# Mutational analysis of a nanobody designed against acylphosphatase

The target was a bacterial acylphosphatase.

Target sequence: MVRFYFRFTGRVQGVGFRFFVAMNAERCHLTGWVKNMSDGSVTAEVQGTRVEIEKFLNLIQTGNRFVRVDEIEKEERPYEENEKRFHVRY

Starting nanobody (VHH), numbered sequentially along the chain: QLQLVESGGGLVQAGGSMRLSCAASGTITDYVVGWHRQAPGKQRELVARIYGGVTYYDDSVKGRFTISRDNTKNTVYLQMNSLKVEDTAVYYCAADSDLNRAAYGFDYPYWGQGTQVTVSS

Structure prediction before any mutation:
């Protein structure tokens, strides 16, 4: 079980991307959060197995052609044992 | 064909609360379900969406409205608290099982007939 921080840049706000991220995280049995940033990026923290996180990233990048993700920053974070769900932060 | 029927609308005073229901004719477990609203003379706008345990709210209703679902009753609810006159609209339930299309929140294949919510000052 691992946890990653992601920062997505590109055309990622105003196109339903936060909900799209959250739906795919739920489908992959991941916990964490996603939010819009004032600079136009979207950030997330996502935790689960490495296999599930890889599947999640593939779904994000190939499953929504209206979103253009130009860059993904990735940083490992400490695992949170008490996190039970994935949610959109505002 | 999935059929959706809204209920629970009516007249309420500003500051009051109301709960809307959207009853589906079949299983909605794998659907995105959304509430939309349309005020007179305005375009229809998204209010809230739910898929599984994941929810999304428009900024105008965040903190006041809560979307929830009961899969055993095939029903989605919208709890509306701290109602304002500007919340007056016809509220529509909509659903889509195509999750890529549903992420955009505006071109769902299944819609209910709508229920009127009127908030008086």
């Amino acid at each position: 079980m691992v946890r990653f921080y992601f920062r997505f840049t590109g055309r990622v706000q105003g196109v339903g991307f936060r909900f799209f991220v959250a739906m795919n995280a739920e489908r992959c049995h991941l916990t964490g959060w996603v939010k819009n940033m004032s600079d136009g990026s979207v950030t997330a923290e996502v935790q689960g197995t490495r296999v599930e996180i890889e599947k999640f990233l593939n779904l994000i990048q190939t499953g929504n052609r209206f979103v253009r993700v130009d860059e993904i920053e990735k940083e490992e974070r400490p695992y949170e044992e008490n996190e039970k769900r994935f949610h959109v932060r505002y | 064909q999935l059929q959706l029927v809204e209920s629970g609308g009516g007249l309420v005073q500003a500051g009051g609360s109301m709960r809307l229901s959207c009853a589906a004719s079949g299983t909605i477990t794998d659907y995105v379900v959304g509430w939309h609203r349309q005020a007179p003379g305005k375009q229809r706008e998204l209010v809230a969406r739910i898929y599984g345990g994941v929810t999304y709210y428009d900024d105008s209703v965040k903190g006041r409205f809560t979307i929830s679902r009961d899969n055993t009753k095939n029903t989605v609810y919208l709890q509306m608290n701290s109602l304002k006159v500007e919340d007056t609209a016809v509220y529509y339930c909509a659903a889509d099982s195509d999750l890529n299309r549903a992420a955009y929140g505006f071109d769902y294949p299944y819609w209910g007939q709508g229920t009127q919510v009127t908030v008086s000052s």

All structures and effects on binding reported here were computed, and none was measured experimentally.

## I50D/Y104W

For the binder carrying I50D/Y104W, predicted association was strongly disfavored relative to the starting design, which remained the parent sequence. I50 in CDR2 had only grazed target F19, while Y104 in CDR3 had rested against target V15 and N64. The mutant could not be placed reliably on the target, so its contacts offered no explanation. A charge at the hydrophobic position 50 may have disturbed the nanobody's own packing.

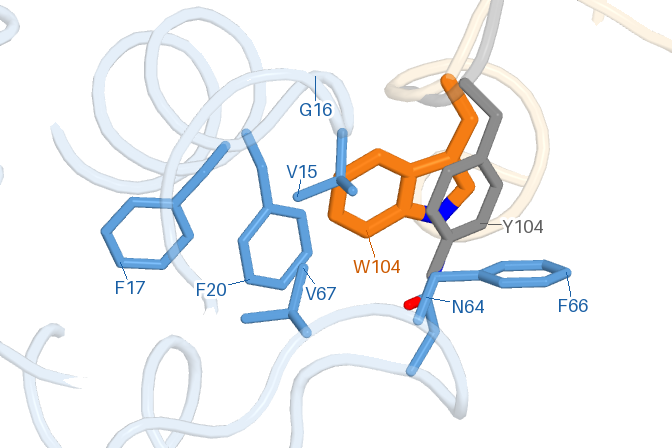
Y104W, with the old side chain in gray, the new one in orange, and target residues including V15, F20 and N64 in blue. Dashes in these pictures mark polar contacts in a single prediction; the description keeps to bonds found in a majority of the models.

## N100D/Y104I

Predicted affinity for the N100D/Y104I mutant went down. CDR3 residue 100 stayed at the margin of the interface, brushing target F20 in both forms. I104 met target F66 but gave up the tyrosine's contacts with V15 and N64, suggesting that a shorter, branched side chain covered this patch less well.

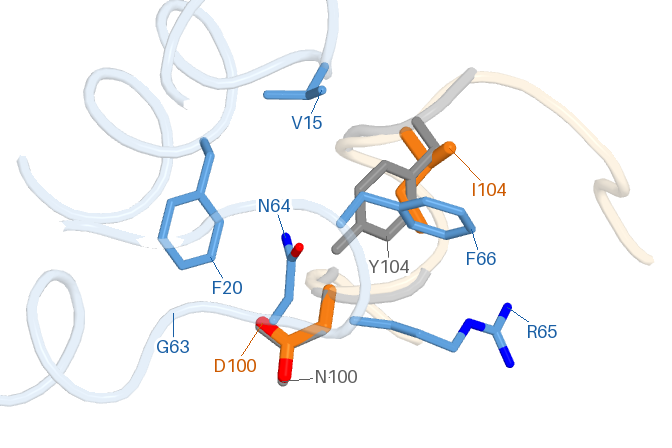
Y104I and N100D beside target V15, F20, N64 and F66.

## G53R/Y104F

The G53R/Y104F mutant was predicted to bind more strongly than the parent sequence and replaced it. In CDR2, R53 kept the backbone hydrogen bond to target E26 and added a salt bridge to the same residue. It also hydrogen-bonded to the backbone of target K84 and lay against R85, despite their like charges.

F104 settled among target G16, F17, F20, F66 and V67, a nonpolar patch that plausibly suited a ring without a hydroxyl. Elsewhere, binder Y56 gained contact with target V88, and binder N100 with target N64. Either mutation, or both, could have produced the gain.

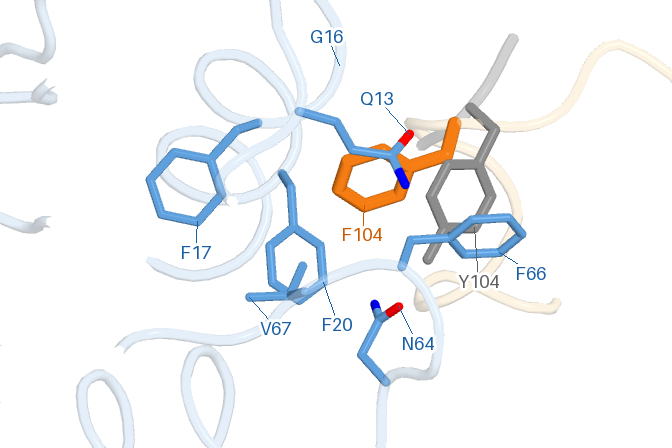
Y104F among target G16, F17, F20, F66 and V67.

## R53G/R101N

R53G/R101N was likely a setback for modelled binding. G53 made backbone hydrogen bonds to target E26 and R85 but could not supply the salt bridge. In CDR3, N101 lost the arginine's faint contact with target F66, and neighboring binder N100 let go of target N64. Losses in either loop could have contributed.

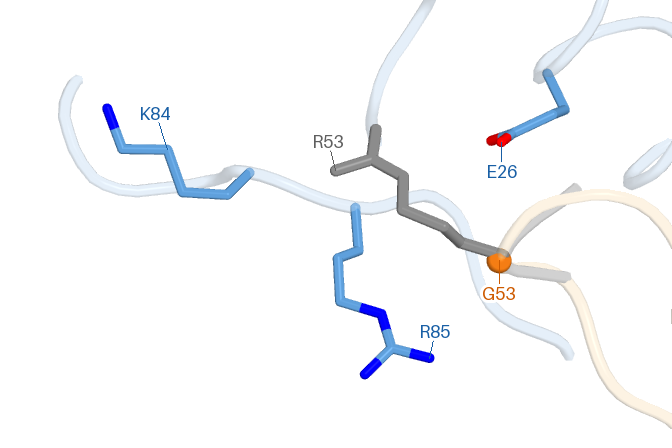
R53G near target E26, K84 and R85.

## Y51K/L99N

With Y51K/L99N, computed association was heavily disfavored relative to the parent sequence. Y51 in CDR2 and L99 in CDR3 had both covered target M23 and R27, with the tyrosine also reaching E26. No dependable model of the complex emerged. The polar replacements probably removed useful packing against this target helix, and lysine may also have been repelled by R27.

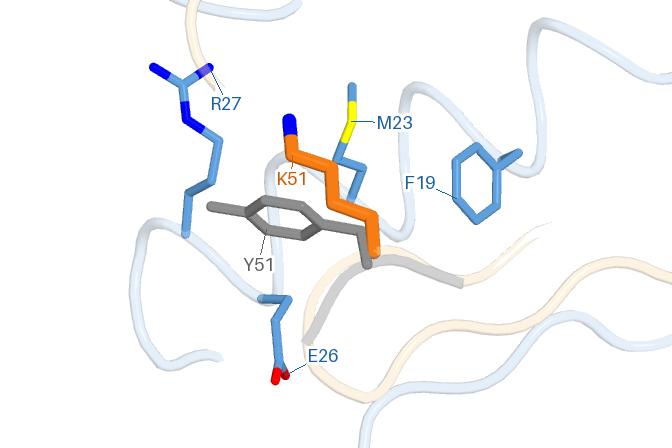
Y51K overlaid on the parent pose, with target F19, M23, E26 and R27.

## N100E/G105T

Predicted affinity for the N100E/G105T mutant stayed about the same, and the parent sequence was retained. E100 lost the asparagine's packing and backbone hydrogen bond with target N64. Both new CDR3 side chains contacted target F66, and binder V32 reached target M23, so gains and losses may have balanced.

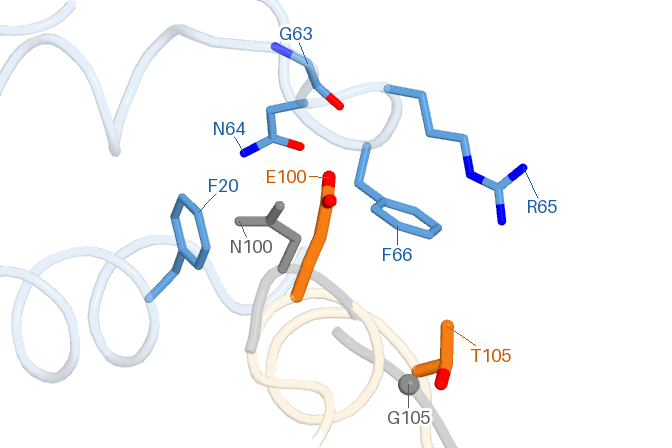
N100E and G105T near target F20, N64 and F66.

## Y51Q/R53D

The Y51Q/R53D mutant was expected to bind far less strongly than the parent sequence. Its position on the target was uncertain, leaving only the former contacts to interpret. Glutamine removed the aromatic ring that had lain over target M23, E26 and R27. Aspartate replaced the positive partner of target E26 with a potentially repulsive charge.

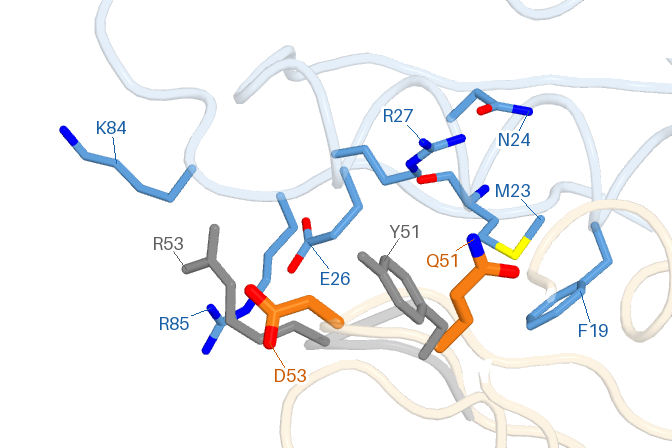
Y51Q and R53D overlaid on the parent pose, with target M23, E26, R27 and R85.

## Y51M/A103F

Y51M/A103F was likely a major setback for predicted binding. This mutant also lacked the Y51 ring and yielded no reliable bound structure. Methionine may have been a poor substitute despite its hydrophobicity, or phenylalanine may have been too large where A103 in CDR3 had fitted against target F20.

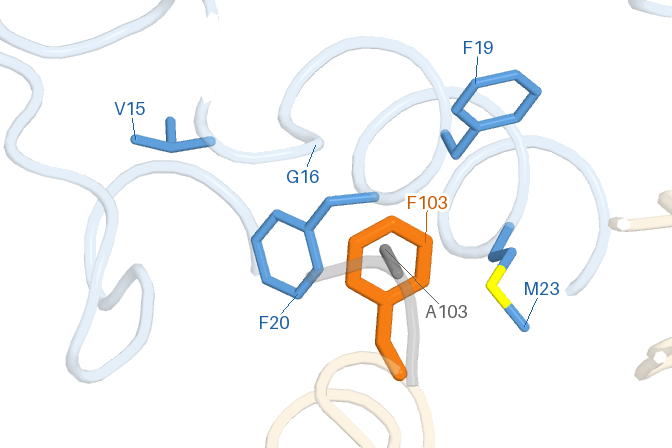
A103F near target G16, F19, F20 and M23.

## Y56E/N100E

For the binder carrying Y56E/N100E, modelled association was favored over the parent sequence, and both mutations were carried forward. Y56 in CDR2 had hydrogen-bonded to target R18 and contacted V15, F19, V88 and Y90. E56 lay against only R18 and F19 of the target, but formed a salt bridge with R18.

E100 exchanged the contacts with target N64 for packing against F20, while binder F104 extended to target V15 and N64. Because N100E had made little difference alongside G105T, the salt bridge was a plausible source of the gain, although neither mutation was tested alone.

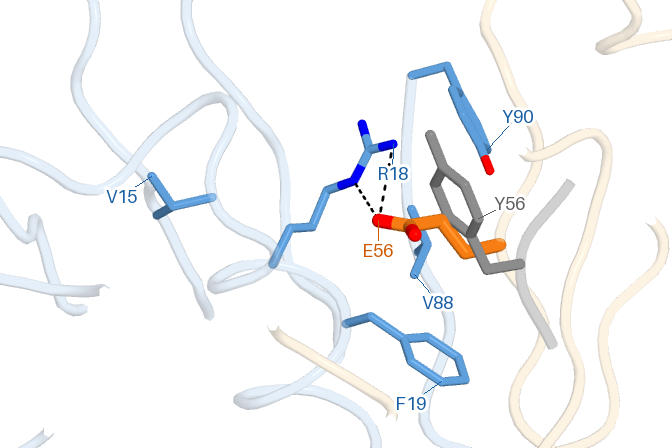
Y56E with target V15, R18, F19, V88 and Y90.

## S97R/P109A

Predicted affinity for the S97R/P109A mutant was essentially unchanged, and the mutations were not kept. Neither CDR3 position made persistent contact with the target before or after substitution. Binder V32 in CDR1 lost its contact with target F19 at no evident net cost.

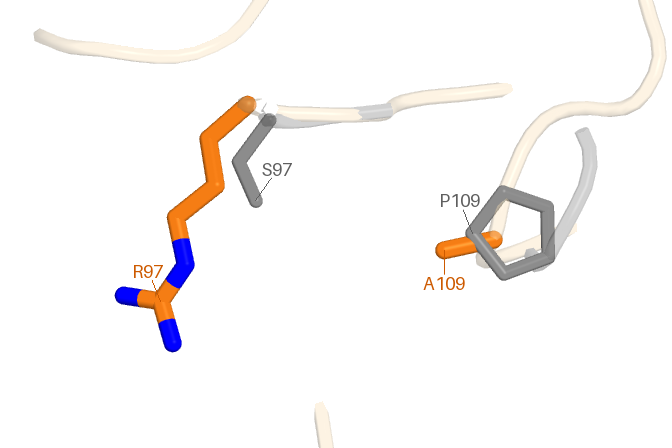
S97R and P109A, with no target residue close enough to be drawn.

## S97R/F106D

The S97R/F106D mutant was computed to bind about as strongly as the parent sequence, which stayed in place. Neither the old nor the new side chains engaged the target steadily, which probably explained why such large chemical changes in CDR3 were tolerated.

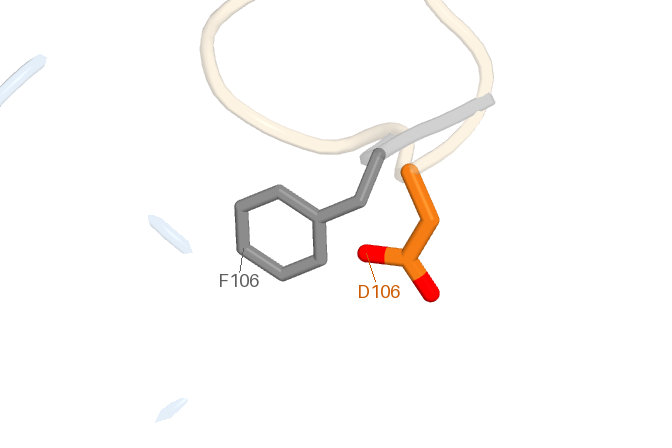
F106D, with no target residue within drawing distance.

## V54Y/L99W

V54Y/L99W was predicted to be a large setback. V54 in CDR2 had nestled among target F19, A22, M23, E26 and F86; tyrosine lost E26 and F86 and reached V88. W99 left target R27 for F19 and F20 while retaining M23. Binder Y51 also lost target E26 and R27, and binder R53 lost its backbone hydrogen bond to E26. The larger rings appeared to displace CDR2 from the helix.

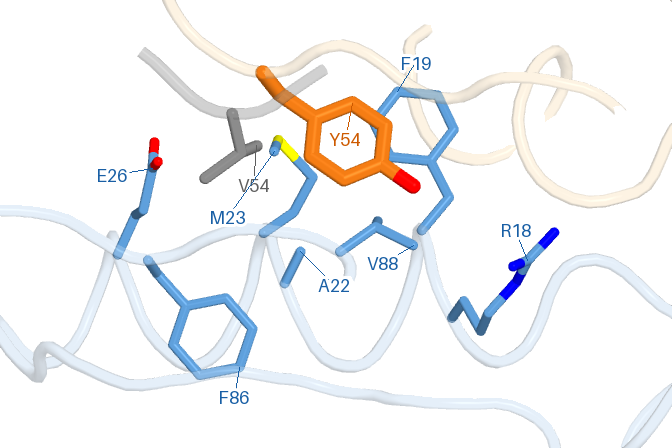
V54Y among target F19, A22, M23, E26, F86 and V88.

## L99Y/A103L

For the L99Y/A103L binder, predicted association was strongly disfavored relative to the parent sequence. Both CDR3 residues gained interactions: Y99 added a hydrogen bond to target R27, and L103 reached target F19 and M23 as well as F20. However, binder Y51, E56 and F104 lost packing against target E26, R18 and G16, respectively. Added bulk seemed to win local contacts at the expense of the wider fit.

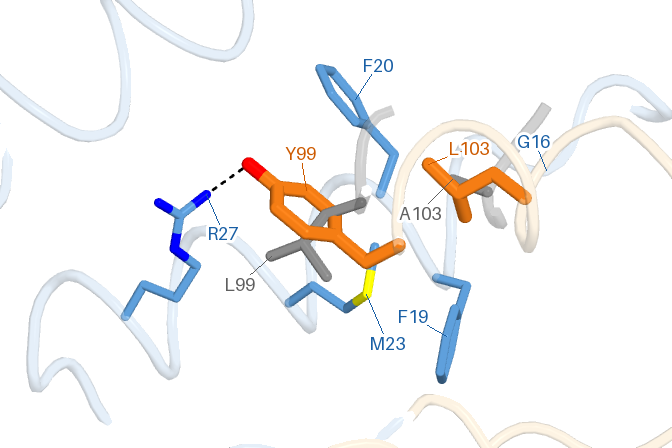
A103L and L99Y near target F19, F20, M23 and R27.

## V54F/A103T

Computed affinity for the V54F/A103T mutant fell sharply. F54 traded target M23 for V88, and T103 contacted target G16 in addition to F20. Target R27 gained a salt bridge with binder D30 and hydrogen bonds with binder D30 and Y51, but no longer packed against Y51. Binder V32 and Y51 both lost target F19. The new polar contacts apparently did not compensate for the disturbed packing.

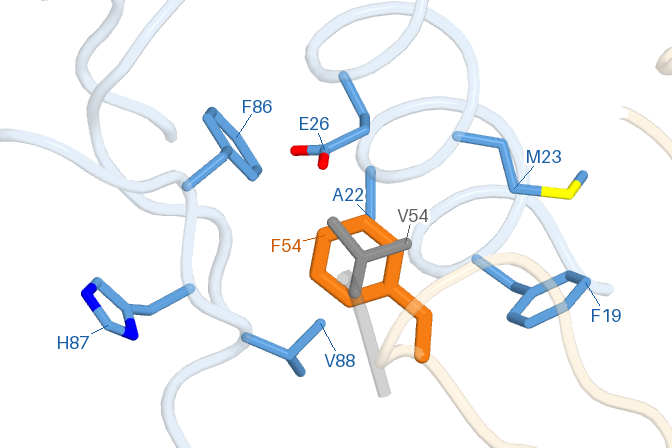
V54F among target F19, A22, M23, E26, F86 and V88.

## R53E/E56Y

The R53E/E56Y mutant was predicted to bind much less strongly than the parent sequence. E53 kept the backbone hydrogen bond to target E26 but brought a like charge in place of the salt bridge. Y56 recovered contacts with target V88 and Y90, yet offered R18 only a hydrogen bond. The outcome was consistent with a need for charge pairing in CDR2.

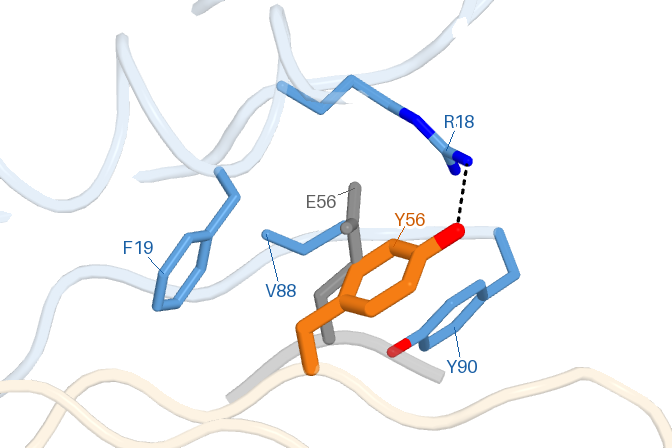
E56Y with target R18, F19, V88 and Y90.

## R53G/E56Y

R53G/E56Y was likely a severe setback for computed binding. Restoring the starting residues left hydrogen bonds to target E26, R85 and R18 but removed the salt bridges, and binder Y51 lost contact with target F19. Since glycine carried no repulsive charge, the result suggested that losing the charged side chains was itself costly.

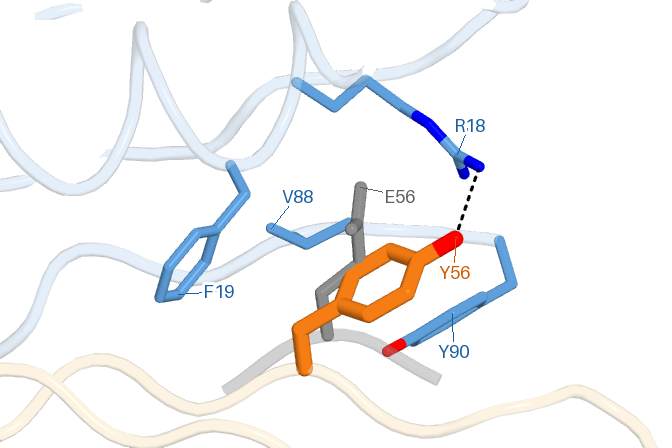
E56Y beside target R18, F19, V88 and Y90.

## Final design and target preferences

The best design was G53R/Y56E/N100E/Y104F, with far better predicted binding than the starting nanobody and a confidently modelled interface.

Final sequence: QLQLVESGGGLVQAGGSMRLSCAASGTITDYVVGWHRQAPGKQRELVARIYGRVTEYDDSVKGRFTISRDNTKNTVYLQMNSLKVEDTAVYYCAADSDLERAAFGFDYPYWGQGTQVTVSS

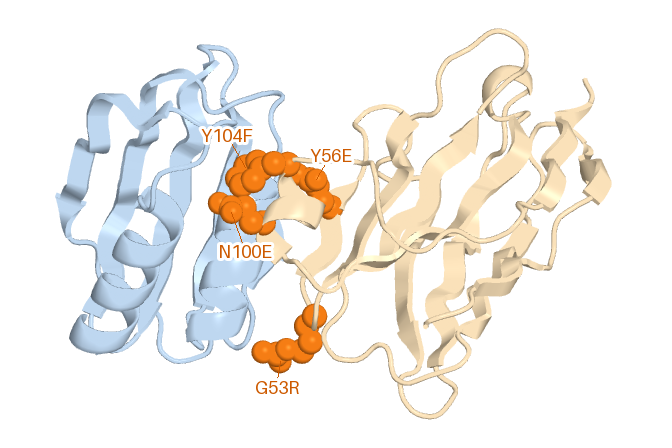
The final complex, with the target in pale blue, the binder in pale orange, and side chains that differ from the start as orange spheres.

The predictions favored close hydrophobic packing around target F19, F20 and M23, flanked by complementary charges: binder R53 opposite target E26, and binder E56 opposite target R18. They also favored phenylalanine at binder position 104 for the patch around target F17, F20, F66 and V67, with binder Y51 and L99 retained over target M23 and R27. Small side chains, valine and alanine, were preferred at binder positions 54 and 103. Because mutations came in pairs, these individual preferences remained inferences.

Binder positions 97, 106 and 109 tolerated the substitutions tried, and the benefit of E100 was unresolved. The models argued against replacing Y51, placing a charge at position 50, removing or reversing the paired CDR2 charges, and enlarging binder residues 54, 99 or 103, even when the larger side chain made new contacts.